The binder's two helices cover a mostly helical surface of the target, a bacterial DUF2059 domain-containing protein, where hydrophobic side chains lie among lysines, an arginine and glutamates. Every structure and binding outcome here is computed, not measured.

Target sequence: MDIDYSKIEAELVEELALAGLPQPKREELLGKMLEALLKRIFMDTMERLGEKGMTEYESLIETEPSEAAVGKFLEEHIPNYGAFVQDIVDQFKKDIKAVAA

Starting binder: MRRFLSSRDRSLLSRAERLQRYLDREIRRLDRLIREYNDLFEDEGFNPNNLFDDFFRRYREFFGRRRRRR

In silico complex, binder last:
Amino acid sequence: MDIDYSKIEAELVEELALAGLPQPKREELLGKMLEALLKRIFMDTMERLGEKGMTEYESLIETEPSEAAVGKFLEEHIPNYGAFVQDIVDQFKKDIKAVAA
Amino acid sequence: MRRFLSSRDRSLLSRAERLQRYLDREIRRLDRLIREYNDLFEDEGFNPNNLFDDFFRRYREFFGRRRRRR
Repeated sequence: MDIDYSKIEAELVEELALAGLPQPKREELLGKMLEALLKRIFMDTMERLGEKGMTEYESLIETEPSEAAVGKFLEEHIPNYGAFVQDIVDQFKKDIKAVAA
Repeated sequence: MRRFLSSRDRSLLSRAERLQRYLDREIRRLDRLIREYNDLFEDEGFNPNNLFDDFFRRYREFFGRRRRRR
């Protein structure tokens, strides 16, 4: 599981035309966008895992697993997890663009 | 000084204001959902704060490393 936040931030700045904002304000907005996006990904992931999946996720995390082990777990429970996350990112960007229009 | 900016600058600041309001509301909505989720699983003996903290830490740590290299 690998999210390229620098790429997402660059896309948001360009697609929302934020380059003209003072850097402190631009960074504040991007920080809020990332926070909201991460929370959406968390909620959608937990909802998809369900109660049983969350129990298994908790057991896994207690073993202090590698990043690869977490990725394997998520892919096993949510097939094509990368695409699942990308859909959430795409919908988030769509919502944000509608607000910025 | 903002009030005397060009039409283009005023449009940009208005967009930024709309984005900020939306994001603040969305974050509050998501925080409420996360809290409701945690409440459901406390009765089941789970420690749902561990799940959220771990998930968020992994993503935040990754983001922090990339920003520091800039």

Each round changes binder residues in the running best, initially this starting design. The partners they touch are always target residues.

Does combining R15Q, E26S and D31A reduce affinity? R15 hydrogen-bonds to the target backbone at L16 and A17, while E26 and D31 form salt bridges with R40 and K39. Yes, predicted affinity falls sharply. Q15 keeps only the L16 bond, and both bridges vanish, suggesting that these polar links matter collectively.

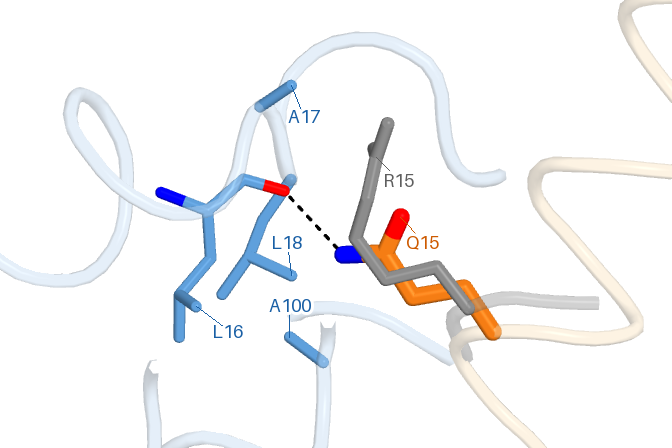
R15Q beside target L16, A17 and A100, with the old side chain gray, the new orange and target residues blue. Only one of the repeated predictions is pictured each time, with dashes for its possible hydrogen bonds; the discussion ignores those that don't recur across predictions.

How would R18A, Y22F and E42G change engagement? R18 hydrogen-bonds to the backbone of target V99, A100 and A101, Y22 bonds to R40, and E42 has no lasting partner. Modelled engagement weakens. A18 only grazes V99, and F22 rests against I96 and V99 but lacks the hydroxyl for R40. Lost hydrogen bonds are the likely cost.

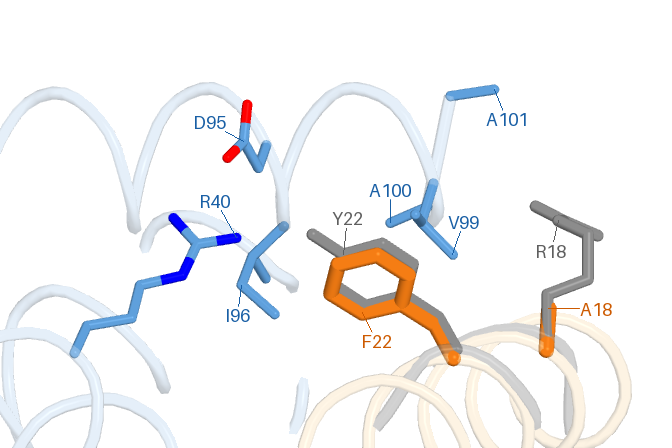
Y22F and R18A near target R40, I96 and V99.

How does a variant with L23A and N47D fare against the running best? L23 nestles against target K32, M33 and I96, and N47's backbone bonds to E58. It is predicted to fare much worse. D47 keeps that bond while A23 loses I96, so a hydrophobic gap seems the likelier cause.

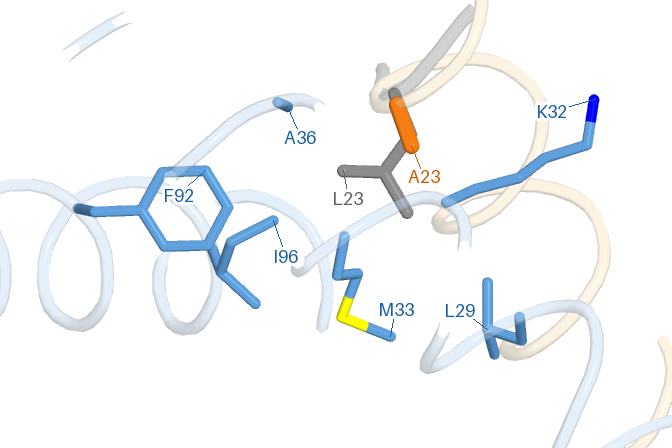
L23A among target K32, M33 and I96.

Would one anticipate weaker binding from L30K and N47S, given that L30 touches target A36, K39 and R40, and N47 bonds to E58? Yes, weaker binding is predicted. K30 lies against K39, R40 and M43, and S47 loses the bond. Placing a positive charge beside two others may be unfavorable.

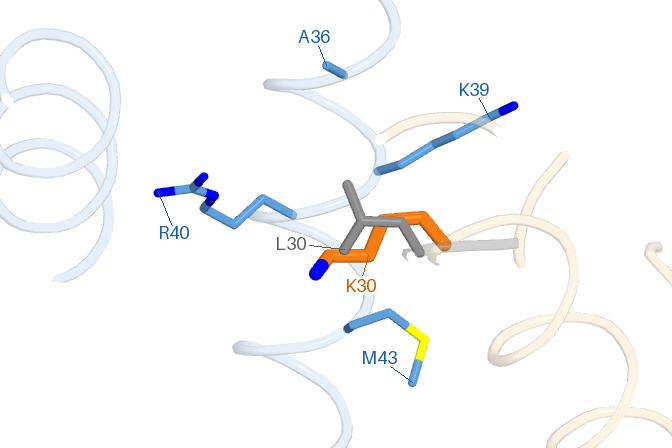
L30K near target A36, K39, R40 and M43.

Do R18W and R58V reduce affinity? R18 bonds to the target's last three residues, and R58 pairs with E67. Yes, computed affinity drops steeply. The binder shifts, W18 merely brushes V99, and V58 touches V70. Neither replacement reproduces its arginine's polar links, which probably explains the decline.

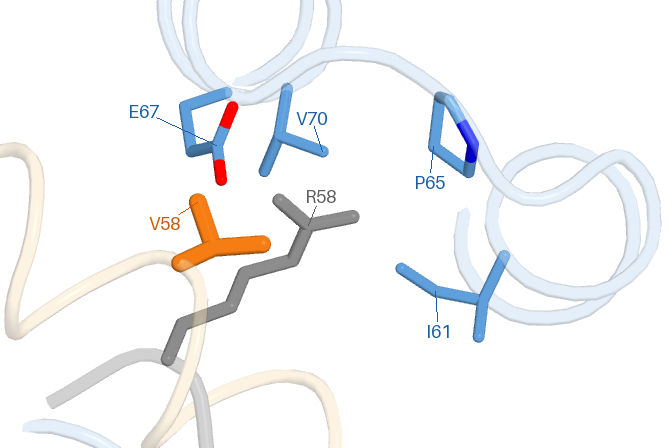
R58V near target E67 and V70.

How would Q20E, E44R and P48V alter engagement? Q20 hydrogen-bonds to target K25, E44 sits near the similarly charged E51, and P48 makes no stable contact. They strengthen predicted engagement, and all three enter the running best. E20 bridges K25 and K32 despite nearby E28, R44 pairs with E51 from the binder's loop, and V48 meets F42. Better charge matching and added hydrophobic contact may both contribute.

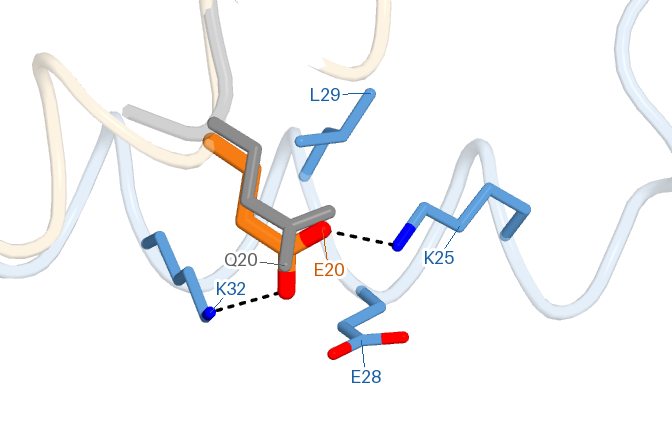
Q20E among target K25, E28, L29 and K32.

How does the design fare with R58H, E61L and F63G? In the second helix, R58 contacts target P65, E67 and V70, E61 has no regular partner, and F63 touches I3 and Y5. It fares about equally in the prediction. H58 stays against E67 and V70 without a salt bridge, and G63 hardly reaches Y5, suggesting that the lost contacts are dispensable here.

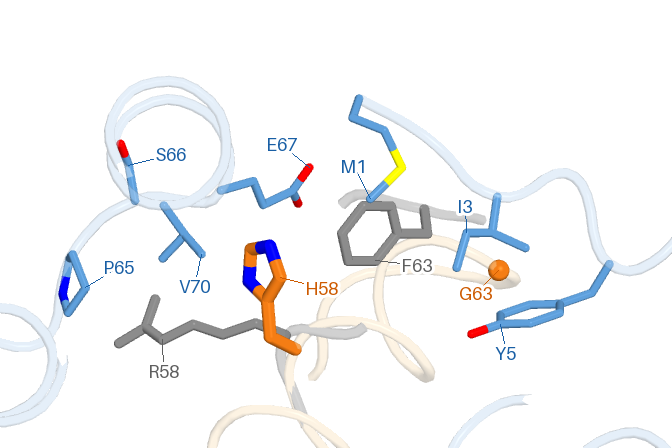
R58H and F63G with target I3, Y5, E67 and V70.

Would one expect L19V, E61S and F63W to weaken binding? L19 touches target M33, V99 and A100, E61 lacks a partner, and F63 meets I3 and Y5. No, comparable binding is expected. V19 settles against I96 and A100, and W63 against Y5 and L34, apparently trading similar hydrophobic contacts.

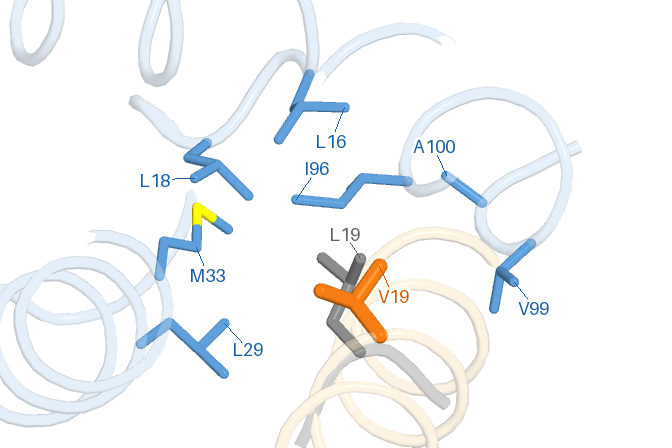
L19V near target M33, I96, V99 and A100.

Do L23Y and F55I lower affinity? L23 sits against target K32, M33 and I96, and F55 against L38, I41 and F42. Yes, predicted affinity decreases greatly. Y23 touches M33, A36, F92 and I96, while I55 touches F42 and Y57. Tyrosine may be too bulky or polar for its site, and the smaller isoleucine gives up L38 and I41; either could be responsible.

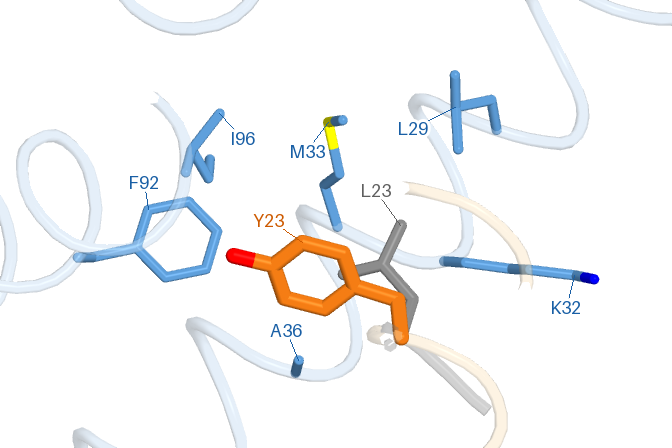
L23Y among target M33, A36, F92 and I96.

What would Y59K and F63H do to engagement? Y59 leans on target Y5 and L38, and F63 on I3 and Y5. Modelled engagement is essentially unchanged. K59 keeps both partners, perhaps through its long carbon chain, while H63 touches Y5 and L34 and hydrogen-bonds to E9.

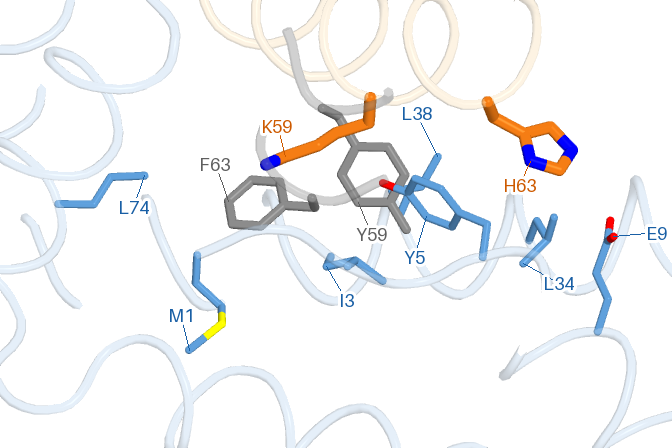
Y59K and F63H near target Y5, E9, L34 and L38.

How does a variant carrying A16F, I27W and D31E compare? A16 touches target L21, I27 lies against K32, E35 and A36, and D31 pairs with K39. It is predicted to fare far worse. F16 extends to K25 and L29, W27 meets E35 and K39, and E31 keeps the bridge. Binder E20 loses K25 and L29, hinting that added bulk disrupts neighboring contacts.

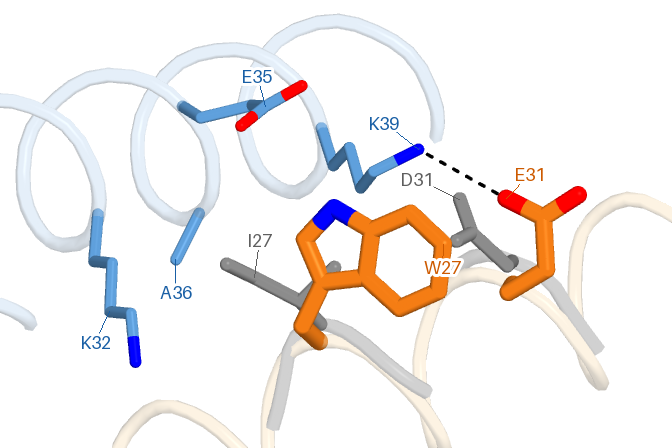
I27W and D31E beside target K32, E35, A36 and K39.

Should one anticipate poorer binding with L51I and F63L? L51 contacts target F42, M46, M54, Y57 and E58, and F63 contacts I3 and Y5. No, similar binding is predicted. I51 retains all those partners, as befits a conservative change, and L63 moves to L34.

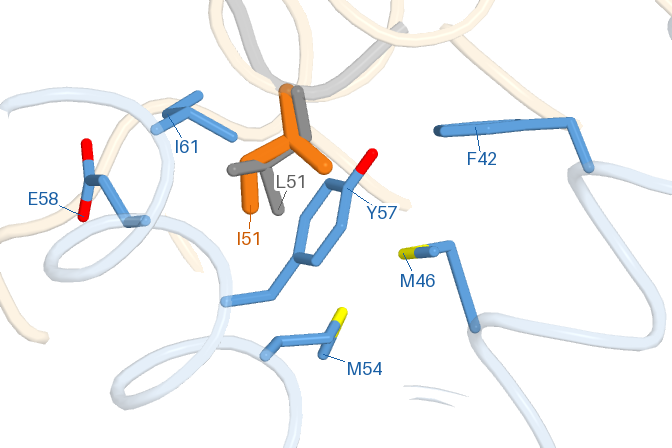
L51I among target F42, M46, M54 and Y57.

Do L51R, D54H and F56P reduce affinity? L51 occupies that same patch, D54 bonds to target Y57 and touches I61, and F56 rests on L38. No, computed affinity seems steady. The binder repositions: R51 keeps F42 and bridges to E58, H54 keeps I61, and P56 meets E67. The new bridge may offset lost packing, though the contacts do not explain why a helix tolerates proline here.

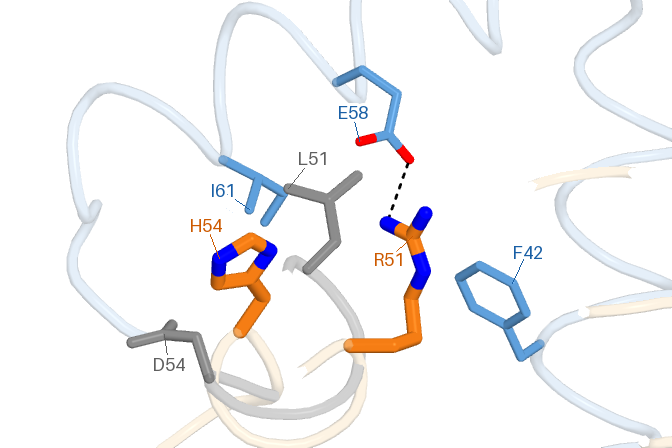
L51R and D54H near target F42, E58 and I61, with the old binder overlaid on the new pose.

How would R29E and I34M affect engagement? R29 lies near the target's positive R40, and I34 touches F42 and M43. They leave predicted engagement about level. E29 finds no lasting partner, and M34 contacts K39 and M43. Any relief from repulsion seems small or offset.

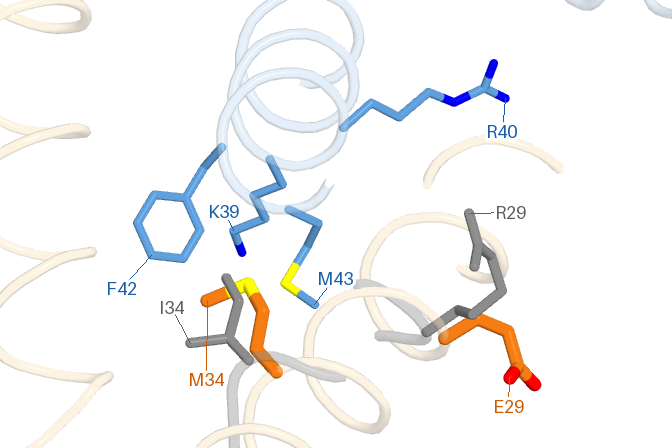
I34M and R29E near target K39, R40, F42 and M43.

How do L30A, R44Q and R66L fare together? L30 touches target A36, K39 and R40, R44 pairs with E51, and R66 now has no stable contact. They fare about as well as the running best in the model. A30 retains K39, Q44 hydrogen-bonds to E51, and L66 skims S6. Binder position 30 apparently needs little bulk, supporting charge as the earlier problem with lysine.

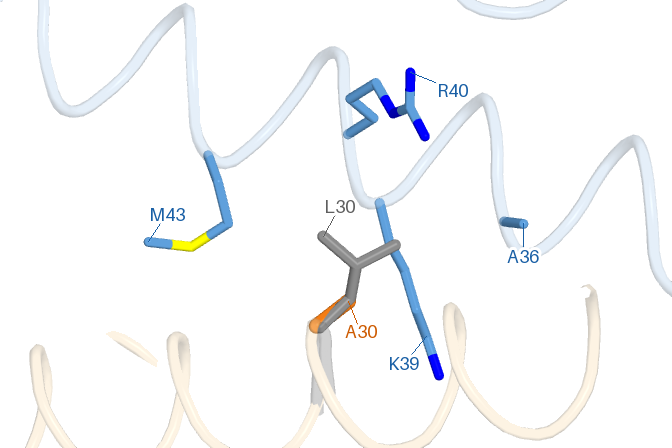
L30A beside target A36, K39 and R40.

Would one anticipate weaker binding after F46V and F52A? F46, in the loop, touches target M54 and E58, and F52 touches K39 and F42. No, better binding is predicted, and both changes join the running best. V46 keeps M54, and A52 keeps F42. Binder L33, Y37 and F56 gain contacts with M43, M46 and F42 respectively, so smaller side chains may let their neighbors settle closer.

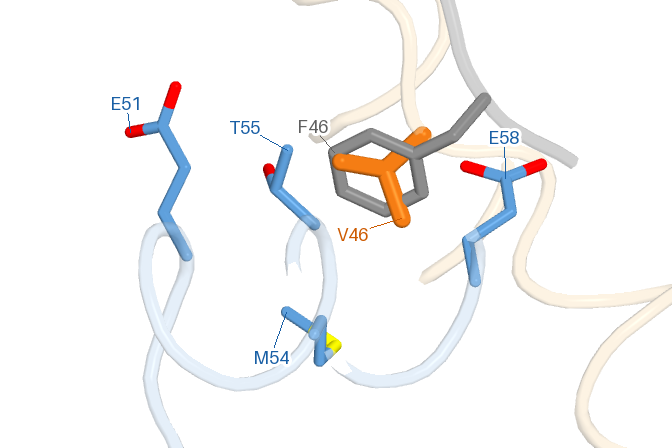
F46V near target M54 and E58.

Do F56L, F62W and R69E decrease affinity? F56 covers target L38, K39 and F42, F62 grazes I3, and R69 lacks a consistent partner. No, predicted affinity holds roughly steady. L56 keeps L38 and K39, W62 reaches E67, and E69 remains unengaged. Small gains and losses may cancel.

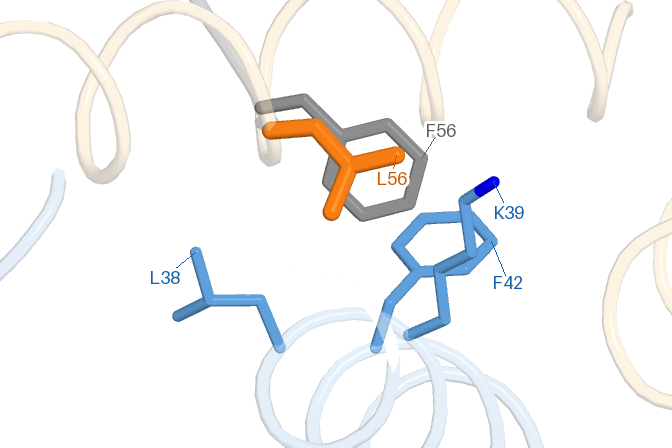
F56L beside target L38, K39 and F42.

The best design overall carries Q20E, E44R, F46V, P48V and F52A. Its interface is confidently modelled, and it is predicted to bind far better than the start.

Final binder: MRRFLSSRDRSLLSRAERLERYLDREIRRLDRLIREYNDLFEDRGVNVNNLADDFFRRYREFFGRRRRRR

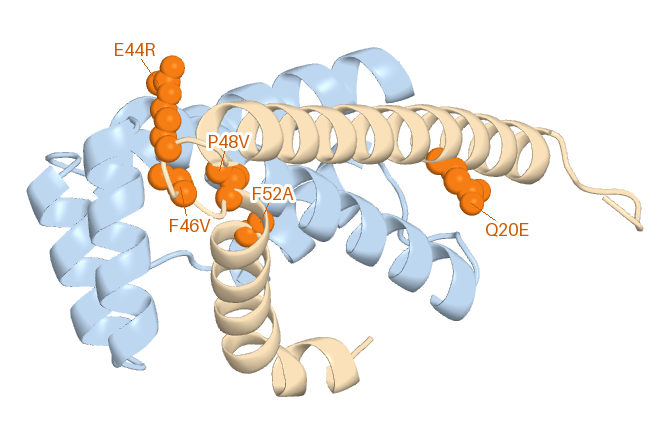
The final complex, with the target pale blue, the binder pale orange and side chains that differ from the start as orange spheres.

Because changes always come in groups, lessons about single positions are inferences. Along the binder's first helix, the predictions favor arginines at 15 and 18 for bonding to the target backbone, tyrosine at 22 for target R40, and acidic residues at 20, 26 and 31 facing target K25, K32, R40 and K39. Leucine suits position 23, against target M33 and I96, since variants with either alanine or tyrosine do much worse.

In the binder's loop and second helix, they favor a positive or neutral polar residue at 44 opposite target E51, and compact hydrophobic residues at 46, 48 and 52 around target M54 and F42, with binder F55 retained. Binder positions 51, 56, 59 and 63 accept varied side chains. The predictions argue against stripping the first helix of its polar links, putting large aromatics at 16 and 27 together, or placing a positive charge at 30 beside target K39 and R40.